# Nanobody design against a repressor domain protein

## Target and site

The target is a repressor domain protein, and the sequence used here may be a single domain of it.

Target sequence: MTENNKTMVTVFESKDFGKVRTVDIDNKIYFCGSDVAKALGYSRPADAITSHCKGVCVLPTPSAGGVQKTKFISEGDVYRLIAHSKLPSAERFESWIFDEVLPTIHKTGSYIAAGSEKTMN

Starting nanobody (VHH): QVQLVESGGGSVQAGGSLRLSCAASGSISGIIVMGWYRQAPGKQRELVAAIWGDGEPDYADFVKGRFTISRDNAKNTVYLQMNSLKPEDTAVYYCKAEAVRRIGKPDDYDYWGQGTQVTVSS

The predicted pose of the binder on its target:
């Protein structure tokens, strides 16, 4: 267990799409599958993840009841969910993720602070 | 993988204290959270306390204020200081470590110790 390799959940929020949790696992960015599926209007997020996603990781996250297992999907899986979404807003969601969220993560990764907490806008 | 060895259990009277230890070895770099769970006879295993990689603790409501979870990174060991013990704290206490699980891999990434008995007499 090292501070340098620990997994940190970073939350991005949009008034249109709500909160989307992200995490860095082995220098790759993953997204909370249910957050993405809900933002893209899937009525059954778990089924959408099972049907369309290929790079799923499961990791523990804090919850009100303690520790829960949460599915995170790869960047490619976000594209797969966008491609299968029927919402007109899927193009705006894609732009938010790839024009704002990912670039913000790359800038923050260049300035890894002594503290491990991050707040992203 | 990961091996977890618990110690520190035993019998005490109500109001007493015990300190549990859980030493982790093996491929420990991927562990995200470690914690203590307990199981009384006839009951389901329940979370007692967890400590995350950044050192932040979480406590179950029933033990907050009486127990303290901590970690010594140099020894890869997690501790549970249990004070003001009550007879209802009697249970087998299990250490758990949780890592990232990649779907499609056969391995279980939840690791459990063998458990240590805590018995609190009234």
């Amino acid at each position: 267990m090292t501070e340098n390799n620990k997994t940190m959940v970073t939350v991005f929020e949009s008034k249109d799409f709500g909160k989307v949790r992200t995490v860095d696992i082995d220098n790759k960015i993953y997204f909370c599958g249910s957050d993405v599926a809900k933002a893209l209007g899937y009525s059954r997020p778990a089924d959408a993840i099972t049907s369309h996603c290929k790079g799923v990781c499961v990791l523990p996250t804090p919850s009100a009841g303690g520790v829960q297992k949460t599915k995170f999907i790869s960047e490619g899986d976000v594209y797969r969910l966008i491609a299968h979404s029927k919402l007109p807003s899927a193009e705006r969601f894609e732009s938010w993720i790839f024009d704002e969220v990912l670039p913000t993560i790359h800038k923050t990764g260049s300035y890894i602070a002594a503290g491990s907490e991050k707040t992203m806008n | 993988q990961v091996q977890l060895v618990e110690s520190g259990g035993g019998s005490v009277q109500a109001g007493g204290s015990l300190r549990l230890s859980c030493a982790a070895s093996g491929s420990i770099s991927g562990i995200i959270v470690m914690g203590w769970y307990r199981q009384a006879p006839g009951k389901q295993r329940e979370l007692v306390a967890a400590i995350w990689g950044d050192g932040e603790p979480d406590y179950a409501d029933f033990v907050k204020g009486r127990f303290t979870i901590s970690r010594d990174n140099a020894k890869n060991t997690v501790y549970l200081q249990m004070n003001s013990l009550k007879p209802e704290d009697t249970a087998v206490y299990y250490c758990k470590a949780e890592a990232v699980r990649r779907i499609g891999k056969p391995d279980d990434y939840d690791y459990w110790g063998q458990g240590t008995q805590v018995t609190v007499s009234s």

The site centres on the target's strand residues Val56 to Pro62, a largely nonpolar stretch. Around them lie Ile25, Tyr30, Gly66, Val67 and Lys69, also in strands, and loop residues including Lys6, Thr7 and Asp26. Numbering is sequential along each chain and follows no antibody scheme.

All structures and changes in binding described here are computed, and none has been checked by measurement. Each variant is made from the best design so far, called the incumbent, and compared with it. Edits always refer to the binder.

## CDR1, CDR2 and the CDR3 tip

As a result of I32L and D54Y, predicted affinity toward the target is lost, and the starting design remains the incumbent. Binder Ile32 in CDR1 rests against target Thr7, Leu59 and Pro60, while Asp54 in CDR2 only grazes target Glu3. The variant cannot be placed reliably, so its contacts are unknown. Leucine's different branching may fit poorly, or the tyrosine may be too bulky.

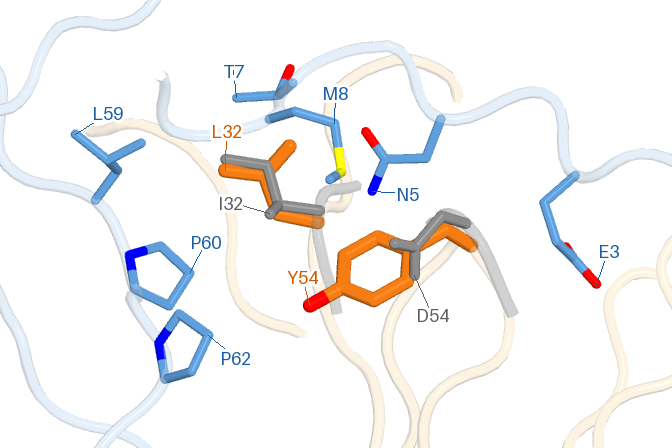
The I32L and D54Y edits near target Glu3, Thr7, Leu59 and Pro60, with old side chains in gray, new ones in orange and target residues in blue. Dashes in these pictures mark polar contacts in a single prediction; the text follows the consensus of the predictions, so the two can differ.

The predicted effect of G53S and R102F is improved target engagement, and both are carried forward. In CDR3, binder Arg102 forms a salt bridge with target Asp26, hydrogen-bonds to Tyr30 and lies against Cys57. Phe102 keeps only the Cys57 contact. In CDR2, position 53 trades a glancing contact with target Glu3 for one with Met8. The arginine's polar bonds are evidently dispensable, and an aromatic ring may suit the nonpolar surface, though the gain cannot be assigned to either edit.

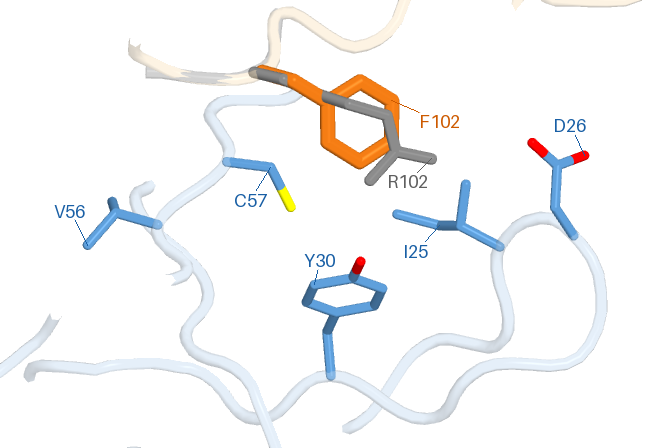
The R102F edit near target Ile25, Asp26, Tyr30 and Cys57.

For the F102E and D110Y variant, the interface is predicted to bind far worse, and both edits are dropped. No dependable pose emerges. In the incumbent, binder Phe102 covers target Cys57, and Asp110 in CDR3 pairs with target Lys69. Glutamate would bring negative charge to a nonpolar spot near target Asp26, and tyrosine cannot form the salt bridge. Either could contribute.

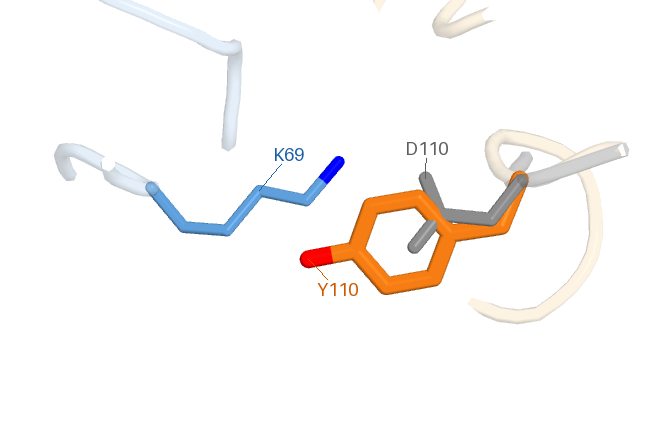
The D110Y edit beside target Lys69, overlaid on the incumbent's pose.

With I32V and V100P included, the binder is expected to outbind the incumbent, which it replaces. Binder position 32 shifts from target Leu59 and Pro60 to Thr7, while position 100 in CDR3 moves from Ile25 and Cys57 to Leu59. Binder Val33 also gains contact with target Val67. Both new side chains are compact and nonpolar, and proline may steady the loop, but their separate effects are unknown.

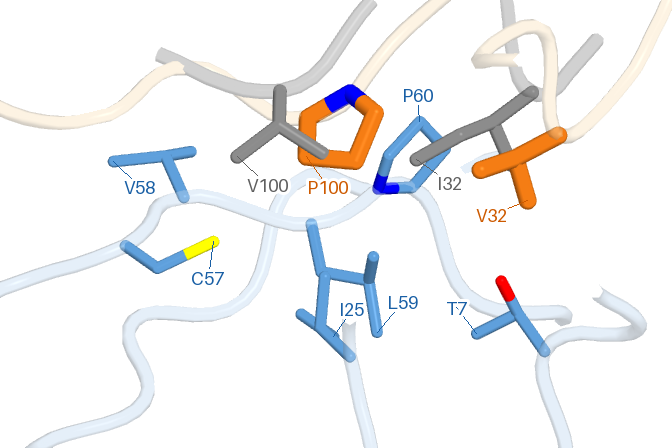
The V100P and I32V edits near target Thr7, Ile25, Cys57, Leu59 and Pro60.

## The surface from target Val56 to Val67

With I28W and W52Q, much of the predicted affinity is lost, and the incumbent stands. Binder Ile28 in CDR1 has no stable contact with the target, whereas Trp52 in CDR2 spans target Pro60, Thr61, Pro62 and Val67. The variant has no convincing pose. Aromatic rings stack well against prolines, so replacing this broad ring with a flexible, polar glutamine is the likelier cause.

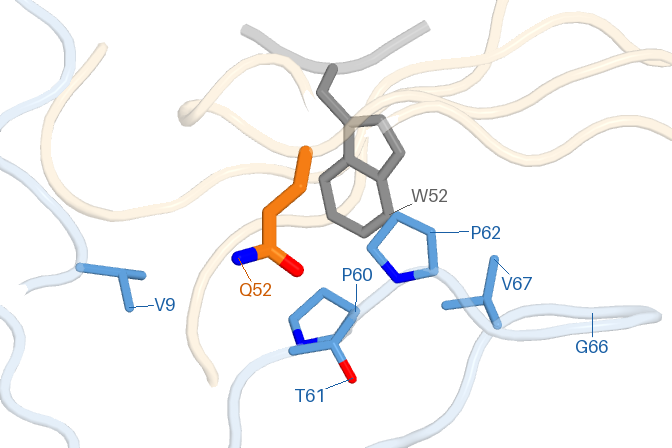
The W52Q edit near target Pro60, Thr61, Pro62 and Val67.

The effect of I28M and P100K on modelled engagement is a large reduction, and neither is kept. Binder Ile28 again offers no steady contact to lose, but Pro100 sits against target Leu59. The new contacts cannot be determined. Lysine probably suits this position poorly, since it puts a long, charged chain where valine and proline meet nonpolar residues.

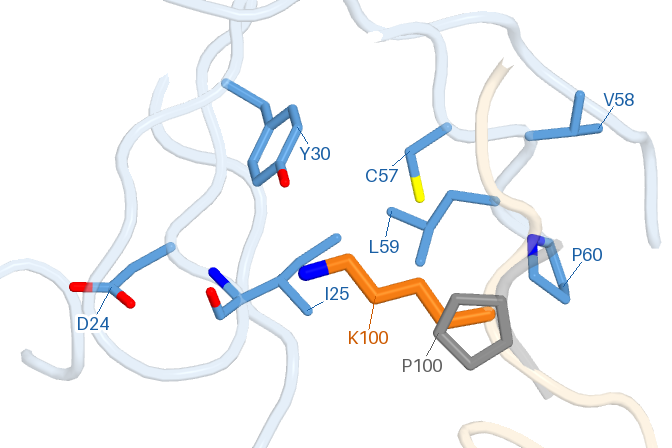
The P100K edit near target Ile25, Cys57 and Leu59, overlaid on the incumbent's pose.

The W52F and I103E variant is predicted to bind much more weakly and is set aside. Binder Ile103 in CDR3 makes a backbone hydrogen bond with target Val56 and nestles against Val56 and Val58. Glutamate could keep the backbone bond but would place a charge against the valines, while phenylalanine would cover less of the Pro60 to Pro62 surface than Trp52. With no reliable pose and both edits present, whether Phe52 alone is tolerated stays open.

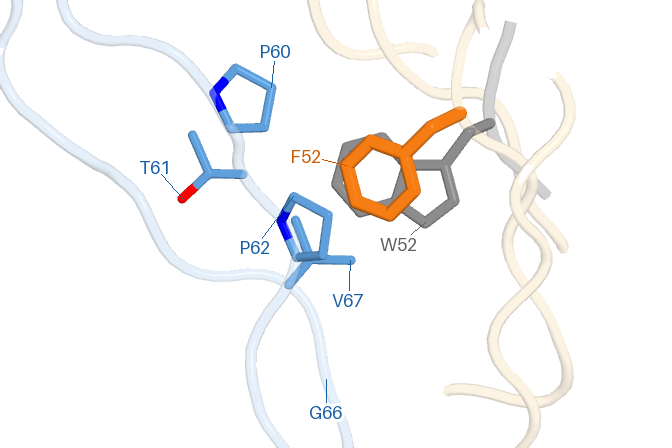
The W52F edit near target Pro60, Thr61, Pro62 and Val67.

As long as V33N is included, the binder is expected to underperform the incumbent by a wide margin, so valine stays. Binder Val33 in CDR1 touches target Pro60 and Val67, and the asparagine variant finds no settled position on the target. Here the effect belongs to a single edit. Asparagine is close to valine in size, which suggests that the cost comes from burying a polar amide against nonpolar partners.

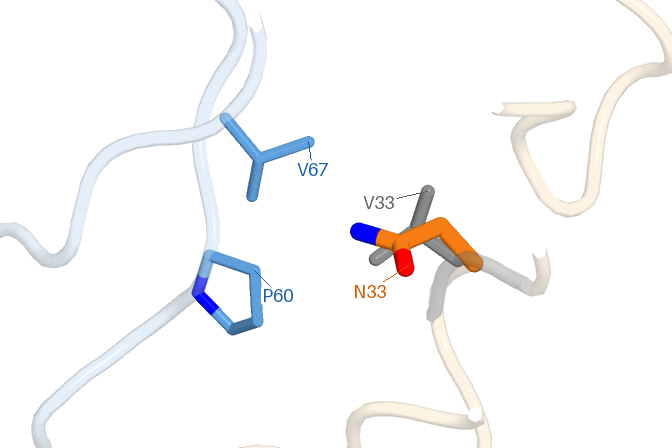
The V33N edit near target Pro60 and Val67, overlaid on the incumbent's pose.

## CDR3 opposite target Leu59, Pro60 and Lys69

As a result of I28A and E98P, predicted affinity falls steeply, and the pair is discarded. Binder Glu98 in CDR3 leans on target Pro60 and forms a salt bridge with Lys69, while Ile28 has no lasting contact. No trustworthy complex is obtained. Proline removes the charge and may distort the base of the loop, although an indirect effect of Ala28 on CDR1 is possible.

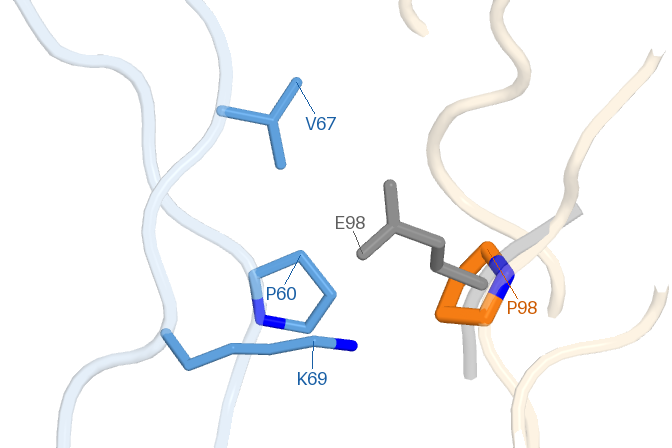
The E98P edit near target Pro60, Val67 and Lys69, overlaid on the incumbent's pose.

The computed effect of E98K and F102Y is sharply reduced engagement, leaving the incumbent unchanged. Lysine at binder position 98 would turn attraction to target Lys69 into repulsion, while tyrosine only adds a hydroxyl to the ring beside target Cys57. The charge reversal is the more plausible cause, but the variant's pose is unresolved and Tyr102 is not tested alone.

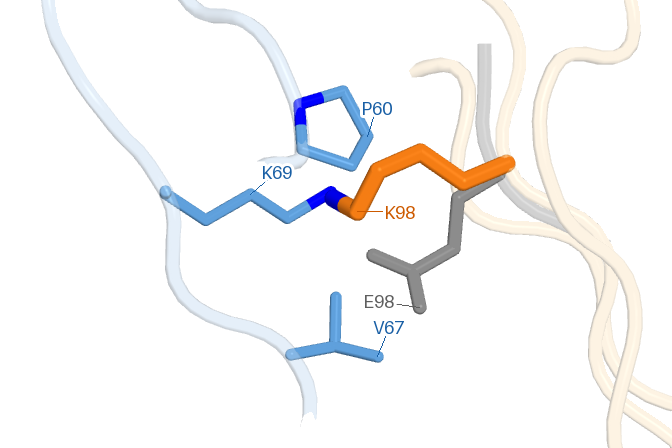
The E98K edit near target Pro60, Val67 and Lys69, overlaid on the incumbent's pose.

For the V33S and E98A variant, the modelled interface binds far worse, and neither edit is retained. Both of the original binder side chains touch target Pro60, with Val33 also reaching Val67 and Glu98 reaching Lys69. The variant cannot be docked with confidence. The smaller residues would leave Pro60 less covered and remove the salt bridge, consistent with the earlier losses at both positions.

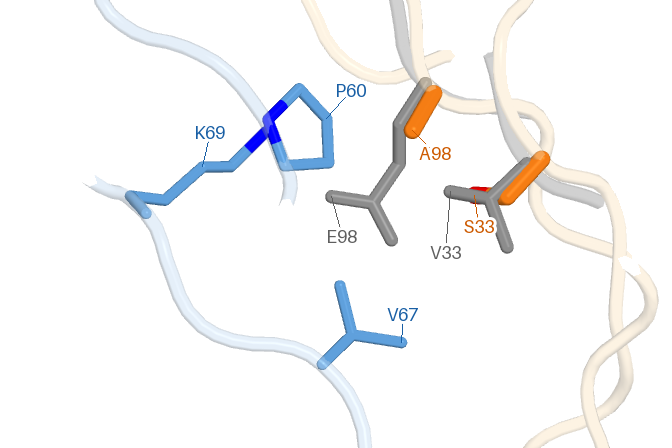
The E98A and V33S edits near target Pro60, Val67 and Lys69, overlaid on the incumbent's pose.

Carrying D54N and P100D, the binder is predicted to fall well short of the incumbent, which stays. Binder Asp54 now has no persistent target contact, whereas Pro100 meets target Leu59. The variant's placement is uncertain. Large losses accompany both aspartate and lysine at position 100, suggesting that this spot disfavors either charge, though each comes with a second edit.

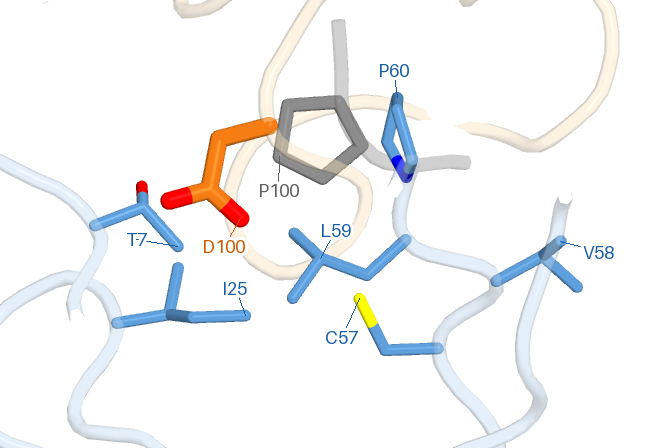
The P100D edit near target Ile25, Cys57 and Leu59, overlaid on the incumbent's pose.

## The rim of the interface

As a result of G30R, predicted affinity is gained, and this variant becomes the incumbent. Binder Gly30 in CDR1 makes no steady contact, but Arg30 reaches target Asp26 and forms a salt bridge. This edit is made alone, and the new charge pair probably explains its benefit. CDR1 now engages the same aspartate that binder Arg102 holds in the starting design.

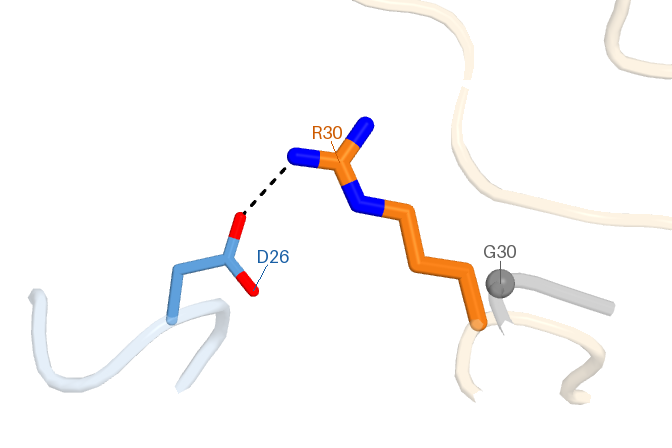
The G30R edit beside target Asp26.

The predicted effect of S53D and D58A, both in CDR2, is improved engagement, and both are carried forward. By this stage binder Ser53 hydrogen-bonds to the backbone of target Thr7. Asp53 keeps that bond and also presses against Lys6 and Thr7. Binder Asp58 only brushes target Pro62 and Gly66, whereas the small, uncharged Ala58 settles against Gly66.

Nearby, binder Trp52 gains a hydrogen bond to the backbone of target Pro60, and binder Glu56 meets Pro62. Against this, binder Val33 loses contact with target Val67, and binder Lys96 approaches the like-charged target Lys69. A closer fit of CDR2 may outweigh these costs, but neither edit can be credited separately.

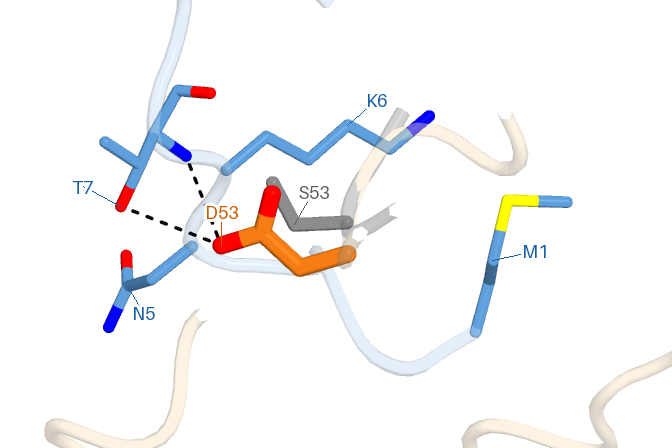
The S53D edit near target Asn5, Lys6 and Thr7.

For the D110E variant, the interface is predicted to bind about the same, so the incumbent keeps Asp110. This binder residue has by now only a marginal contact with target Lys69, and Glu110 has no stable contact at all. The position appears to have become peripheral, with binder Glu98 supplying the salt bridge.

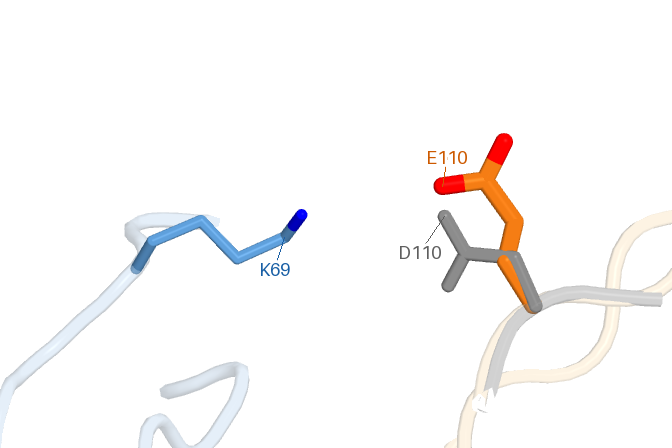
The D110E edit beside target Lys69.

## The resulting complex

The best design carries G30R, I32V, G53D (by way of serine), D58A, V100P and R102F. It is predicted to bind far better than the starting nanobody, and its interface is modelled with confidence.

Final sequence: QVQLVESGGGSVQAGGSLRLSCAASGSISRIVVMGWYRQAPGKQRELVAAIWDDGEPAYADFVKGRFTISRDNAKNTVYLQMNSLKPEDTAVYYCKAEAPRFIGKPDDYDYWGQGTQVTVSS

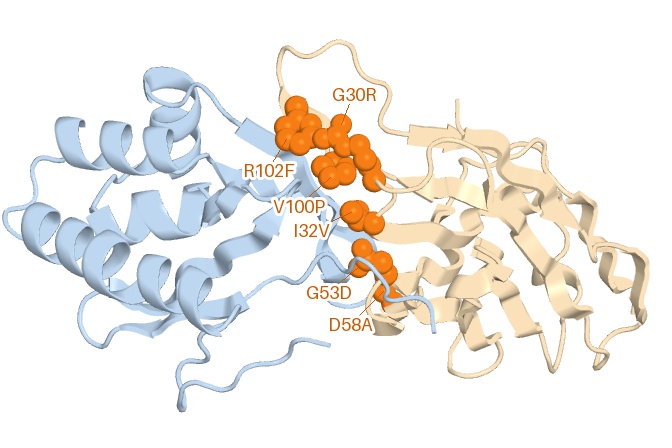
The whole final complex, with the target in pale blue, the binder in pale orange and side chains that differ from the start as orange spheres.

## What the target wants

The predictions favor nonpolar cover along target Val56 to Pro62. Binder Val32 and Val33 supply compact side chains around Pro60, and Trp52 lays a broad ring across Pro60 to Pro62 and Val67. In CDR3, Pro100 meets target Ile25 and Leu59, Phe102 meets Ile25 and Cys57, and Ile103 meets Val56 and Val58. The backbones of binder Arg101 and Ile103 hydrogen-bond to those of target Val58 and Val56.

Around this core, the models favor arginine at binder position 30 for target Asp26 and glutamate at 98 for target Lys69. They also favor the combination of Asp53 by the target's Thr7 backbone and a small Ala58 against target Gly66. Position 110 accepts either acidic residue.

The predictions disfavor a polar side chain at binder position 33, loss of the ring at 52 or the acid at 98, either charge at 100, and an acid at 102 or 103. Only the effects of G30R, V33N and D110E are isolated, so the other preferences are inferences from paired edits and modelled contacts.